# Shaping a nanobody against a Listeria winged helix domain

A tyrosine on a β-strand, with an isoleucine and glutamates nearby, marks the binding site on the ArnR1-like winged helix-turn-helix domain-containing protein from Listeria. The binder is a nanobody. Every structure and outcome here is computed, with no binding measured in the laboratory.

Target sequence: MINKEFVKEKLCALTLLKQLNEKYLSFERIRVDPPRSLSVYDIKQVAYILDTFVTYGIVIFEVEGQDRVYYLTSLGKRLIQKVHQRQ

Starting nanobody: QVQLVESGGGLVQAGGSLRLSCAASRRLSDEYAMAWFRQAPGKEREFVAKIVNIGDRTTYGDSVKGRFTISRDKGKNTVYLQMDSLKPEDTAVYYCAARLVRSYTSGEEAYQYWGQGTQVTVSS

The predicted pose of the binder on its target:
């Protein structure tokens, strides 16, 4: 049984990984002017997924004033490449 | 352990340019940031510029925005600070520093490695 919310969560996660693989992400930028690919997702869901990525070492971030800037780690890049190869 | 060695400091006239270099004794991982700080006599150390190795994101202190440019040699362990439109108030000892980018640390206390500094003097 496939839960629609679970599928949407996975799609958001993959979208975030694709964006991070191209360029670091400012959370404040996403909050106030999201790219089109992320505009369909709730900002709380985006934050939850980014925090999950930090927990698993896929992403790191730093604090700059009121903003968080997220970066894809070397581990995250390797995991994305393994996913592409399996597809 | 990492040693950081600055070079390129010197005496320059106001309005002039100078390029600082910082060489690291070994390759730092993509999860490091490298930065320049400066300290003028009688003042606290001031953040100048930072570059995060992963993604090459740059950040500048307000007093140097538009005049200074931080960059790195992607094939080497070297970071540069191009200083243009120099003013007498830019006179300071310039320090190179490196830190891991971490979720819960900020400020100069987060910088693990520091160079010994290079003097920049800007005359009127």
């Amino acid at each position: 049984m496939i839960n629609k919310e679970f599928v949407k969560e996975k799609l958001c996660a993959l979208t975030l990984l694709k964006q991070l693989n191209e360029k670091y992400l400012s959370f404040e930028r996403i909050r106030v002017d999201p790219p089109r690919s992320l505009s369909v997702y709730d900002i709380k869901q985006v934050a939850y997924i980014l925090d999950t990525f930090v927990t698993y070492g896929i992403v790191i971030f730093e604090v700059e004033g009121q903003d968080r800037v997220y970066y894809l780690t070397s581990l995250g890049k390797r995991l994305i490449q393994k996913v592409h190869q399996r597809q | 352990q990492v040693q950081l060695v600055e070079s390129g400091g010197g005496l320059v006239q106001a309005g002039g340019s100078l390029r600082l270099s910082c060489a690291a004794s070994r390759r730092l991982s993509d999860e490091y940031a490298m930065a320049w700080f400066r300290q003028a006599p009688g003042k606290e150390r001031e953040f100048v510029a930072k570059i995060v190795n992963i993604g090459d994101r740059t950040t500048y202190g307000d007093s140097v925005k538009g005049r200074f440019t931080i960059s790195r040699d992607k094939g080497k362990n070297t970071v540069y600070l191009q200083m243009d439109s120099l003013k007498p108030e830019d006179t300071a000892v310039y320090y190179c520093a490196a830190r891991l980018v971490r979720s819960y640390t900020s400020g100069e206390e987060a910088y693990q490695y520091w160079g010994q500094g290079t003097q920049v003097t800007v005359s009127s």

Numbering runs sequentially along each chain and follows no antibody scheme. That tyrosine, target Y71, meets the binder's V52, I54 and R57 in CDR2 and V101 in CDR3. The binder's K50 forms salt bridges with target E62 and E64. Each variant is built on, and compared with, the best design so far, called the incumbent.

## A33V and S103A

The binder's A33, in CDR1, makes no lasting contact, while S103, in CDR3, grazes target F61 and V63. The predicted verdict is an improved binder, and both mutations are kept. V33 brushes target E62, and A103 grazes only V63. Binder R99 gains a salt bridge to E62, while V101 leaves target Y71. The new charge pairing may help, but this variant cannot separate the mutations.

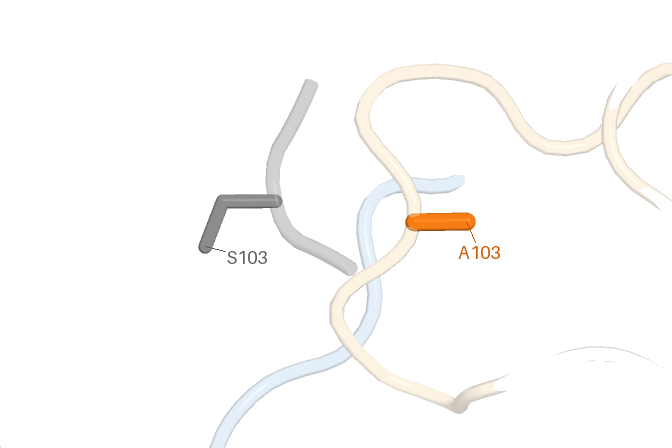
S103A, with the old binder laid onto the new pose, the old side chain gray and the new orange; target residues, blue in these close-ups, are too distant to appear. Each close-up shows one of several predicted models, with close polar atoms joined by dashes; some don't hold up in repeat predictions, and the text doesn't count them.

## E31W and R102L

The binder's E31 (CDR1) and R102 (CDR3) both rest against target I60. Replacing them is predicted to reduce affinity, so the incumbent stays. W31 still meets I60, while L102 shifts to target F61. Trading these charges for hydrophobic groups apparently gains nothing, though either mutation could be responsible.

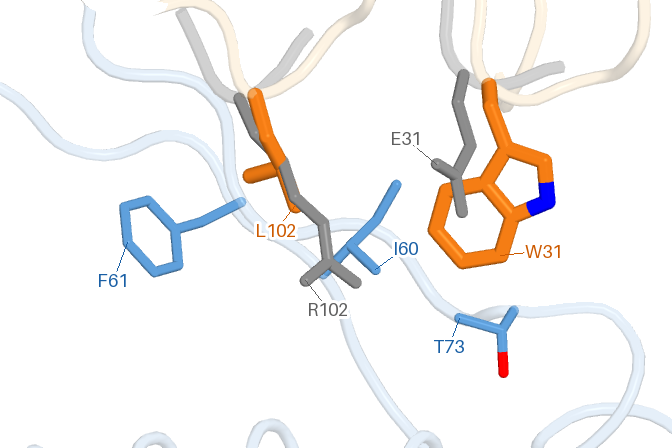
E31W and R102L with target I60, F61 and T73.

## L100S

The binder's L100, in CDR3, has no persistent contact with the target. The computed call on serine is favorable, and this variant becomes the incumbent. S100 also stays clear of the target, so contacts do not explain the gain.

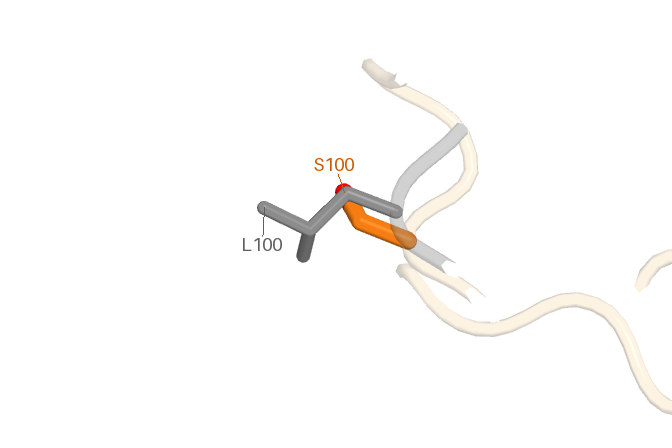
L100S, with no target residue close enough to draw.

## V101A

In the incumbent, V101 of CDR3 lies against target E62. Alanine gives a severely impaired binder in the prediction and is discarded. A101 only skims target I60, F61 and E62. Binder R57 loses a salt bridge to E62, although T59 gains a hydrogen bond to target E64. Valine's branched side chain probably fills space that a methyl group cannot.

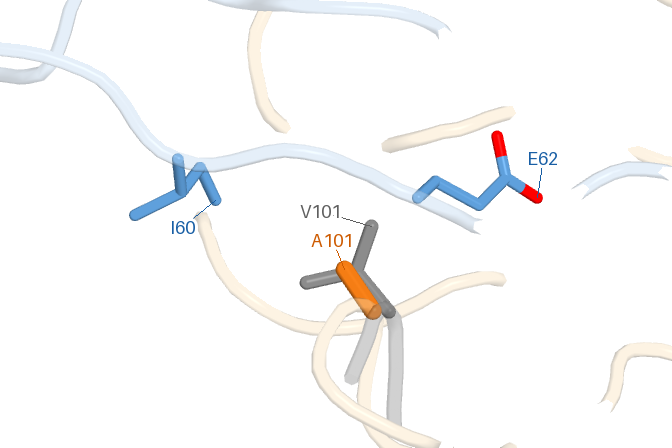
V101A with target I60 and E62.

## V52A and A103R

The binder's V52 sits against target Y71, and A103 lightly touches target V63. This pair is predicted to reduce affinity sharply and is dropped. A52 still meets Y71, but R103 finds no stable partner. Binder Y104 settles against target F61 and V63, and T59 bonds to target E64, while R57 loses its salt bridge to target E62. Either lost bulk or added bulk could be the cause.

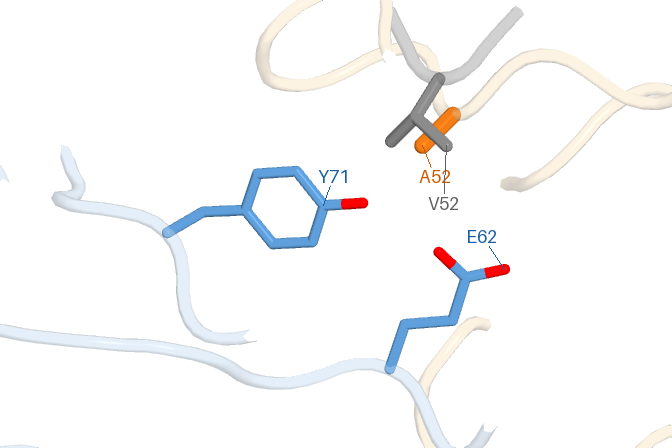
V52A with target E62 and Y71.

## Y104W

The binder's Y104, in CDR3, grazes target V63. The computed call on tryptophan is neutral, and the incumbent keeps its tyrosine. W104 makes the same faint contact, suggesting that a larger ring has little to gain here.

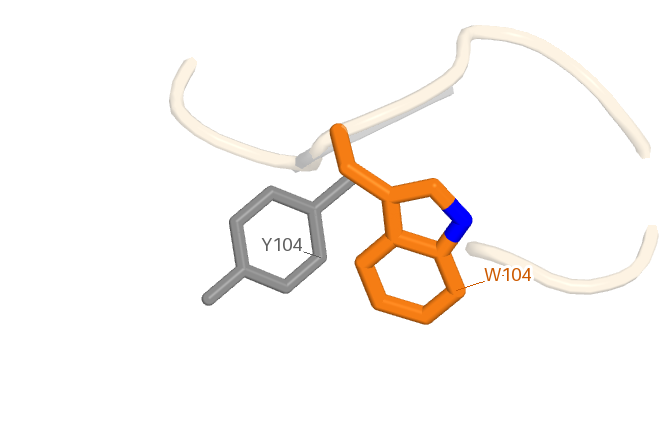
Y104W, with no target residue near enough to show.

## R102N

This variant changes only the binder's R102, which leans on target I60. The modelled verdict is an impaired binder, so arginine stays. N102 merely brushes target I60 and F61, and the hydrogen bond from binder T59 to target E64 returns without rescuing it. Arginine's long aliphatic stem may cover I60 better than a short side chain can.

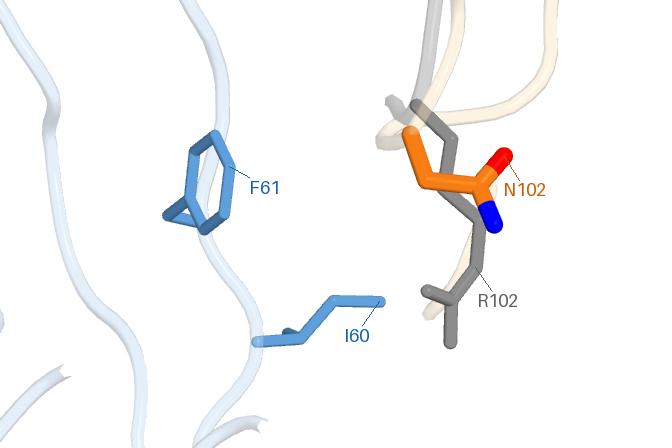
R102N with target I60 and F61.

## V33A

This mutation restores the starting alanine where the binder's V33 brushes target E62. It is predicted to reduce affinity, and valine is retained. A33 loses the contact, and the salt bridges from binder R57 and R99 to E62 disappear. Valine therefore seems to help indirectly, perhaps by supporting the arrangement of arginines around the glutamate.

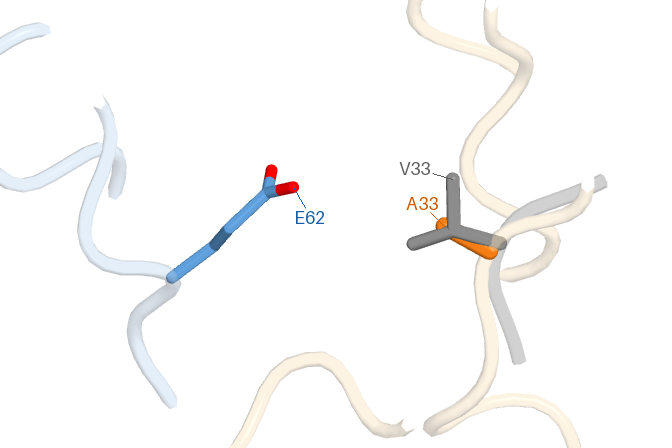
V33A with target E62.

## V52L and S106Y

The binder's V52 contacts target Y71, while S106, in CDR3, skims target V63, E64 and G65. The computed call is strongly unfavorable, and neither mutation is kept. The variant cannot be placed reliably on the target, so its contacts are unknown. Both replacements are larger, and crowding at either position is plausible.

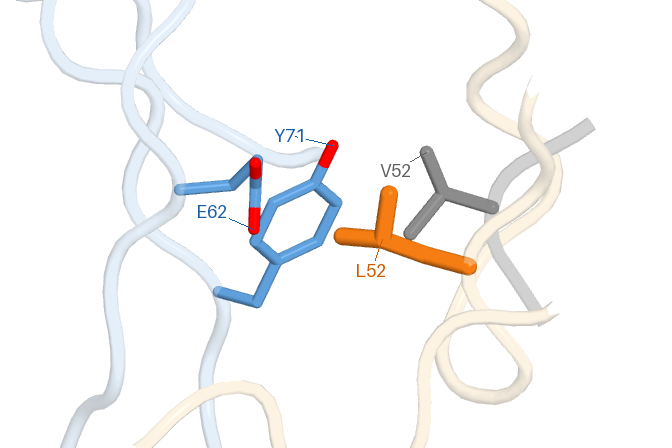
V52L with target E62 and Y71.

## I54F and G55V

In CDR2, the binder's I54 lies against target I60 and Y71, and G55 grazes target Y24 and Y71. The prediction is a greatly impaired binder, leaving the incumbent unchanged. Yet contacts spread: F54 also reaches target L72 and T73, V55 presses on Y71, and binder K50, V52 and T59 gain contacts with the target glutamates. The ring may fit poorly, or the loop may need glycine's flexibility.

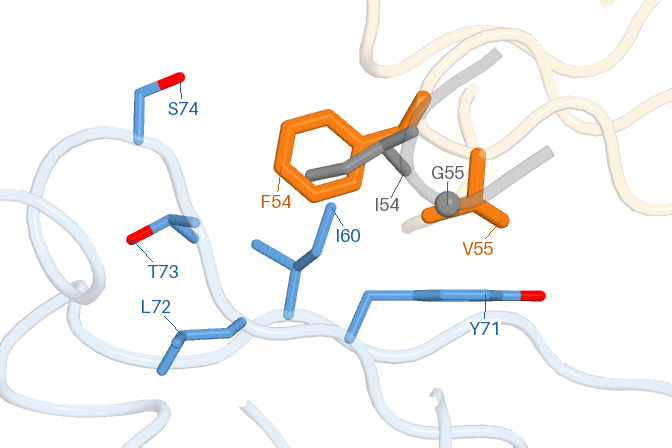
I54F and G55V with target I60, Y71, L72, T73 and S74.

## I54M

Here the binder's I54, against target I60 and Y71, changes alone. Methionine is predicted to reduce affinity and is not adopted. M54 keeps those neighbors and adds target T73, so lost contacts are not the explanation. Isoleucine's compact, branched shape may suit this surface better than a longer, flexible chain.

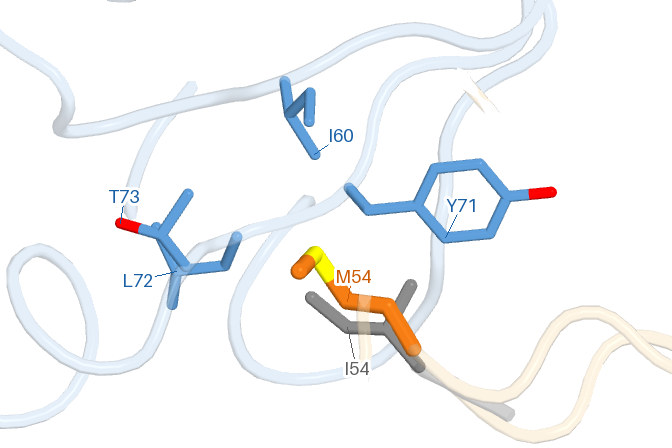
I54M with target I60, Y71, L72 and T73.

## V52T

The binder's V52, resting on target Y71, is exchanged for a residue of similar shape bearing a hydroxyl. The computed call is favorable, and threonine enters the incumbent. T52 keeps Y71 while also nestling against target E62 and hydrogen bonding to it. The likely benefit is a donor for the carboxylate with little change in size.

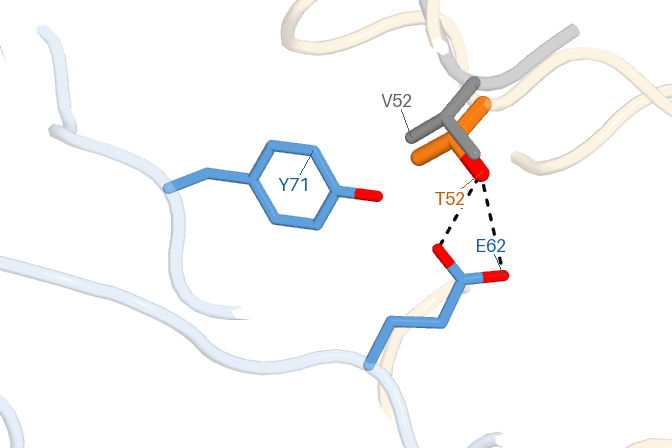
V52T with target E62 and Y71.

## I54E and S106G

The binder's I54 covers target I60 and Y71, while S106 lightly touches target V63, E64 and G65. The modelled verdict is a severely impaired binder, and the pair is rejected. No dependable binding geometry emerges. A carboxylate probably suits this hydrophobic patch poorly, but the glycine could also loosen CDR3.

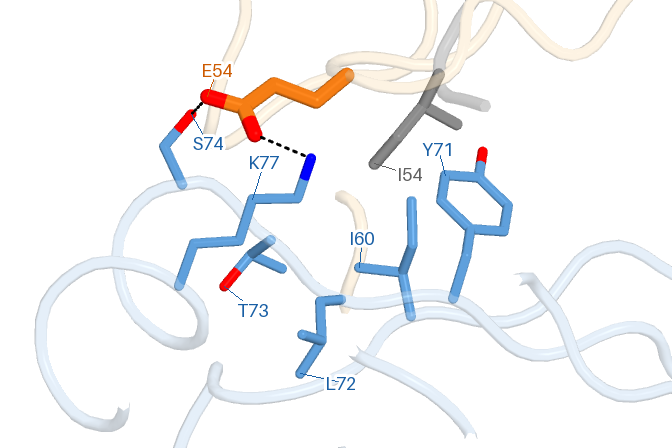
I54E with target I60, Y71, L72, T73, S74 and K77.

## N53F

The binder's N53, in CDR2, has no sustained contact with the target. Phenylalanine is predicted to enhance affinity and is carried forward. F53 makes no lasting contact either, but binder V101 now rests against target I60. The ring may act indirectly by adjusting how the loops sit.

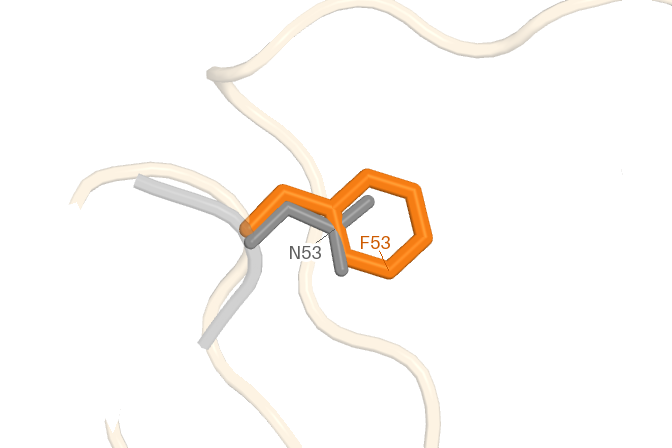
N53F, with no target residue within drawing distance.

## V33L

The binder's V33, at the edge of target E62, is lengthened to leucine. The computed call is strongly unfavorable, so valine remains. L33 still brushes E62, but binder T52 loses its packing against that glutamate. Since alanine also fared worse, this position appears to need valine's intermediate size.

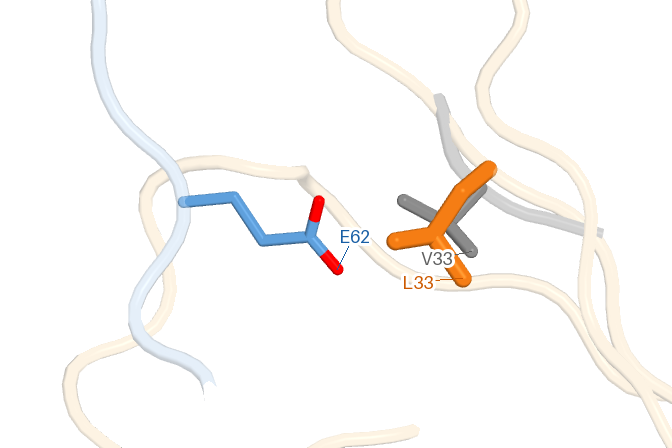
V33L with target E62.

## R57L

The binder's R57, in CDR2, lies along target Y24, V69 and Y71 and forms salt bridges with target E62 and E64. The prediction for leucine is a greatly impaired binder, and the incumbent stands. The model finds no trustworthy placement for this variant. Leucine is hydrophobic but lacks arginine's reach and charge, which probably anchor the loop.

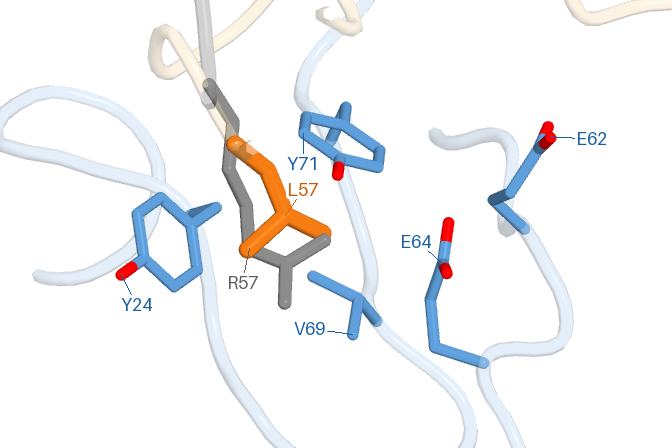
R57L with target Y24, E62, E64, V69 and Y71.

## The resulting design

The best design overall carries A33V, V52T, N53F, L100S and S103A. It is predicted to bind far better than the starting nanobody, although its modelled interface is only moderately confident.

Final sequence: QVQLVESGGGLVQAGGSLRLSCAASRRLSDEYVMAWFRQAPGKEREFVAKITFIGDRTTYGDSVKGRFTISRDKGKNTVYLQMDSLKPEDTAVYYCAARSVRAYTSGEEAYQYWGQGTQVTVSS

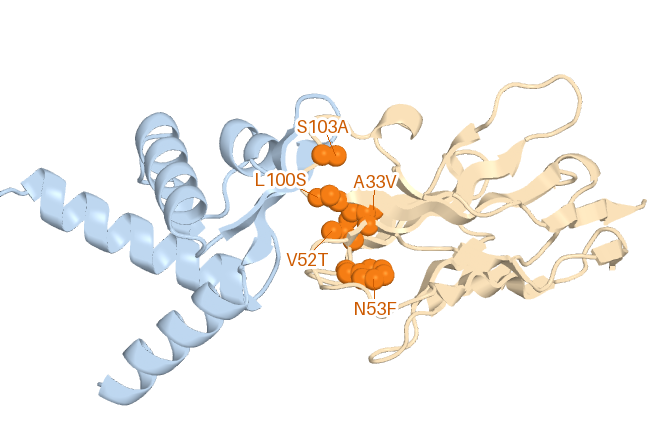
The final complex, with the target pale blue, the binder pale orange and side chains that differ from the start as orange spheres.

## What this target asks of a binder

The predictions favor positive charge and hydrogen bond donors around the target's glutamates. Binder K50 and R57 pair with target E62 and E64, R99 pairs with E62, and T52 adds a hydrogen bond to E62. Arginine suits position 57 especially well, as it also lies across target Y24, V69 and Y71.

For packing, they favor compact, branched side chains: binder T52 and I54 on target Y71, V101 on target I60 and E62, and V33 beside E62. Binder R102 and E31 also cover I60. Away from direct contact, F53 and S100 are preferred, for less certain reasons.

The predictions argue against removing R57, shortening V101 or R102, resizing V33, or replacing I54 with methionine. Changing the size of residue 52, or putting a ring or an acid at 54, also fares badly, though only tested alongside other mutations. At this site, fit and charge pairing appear to matter more than extra contact.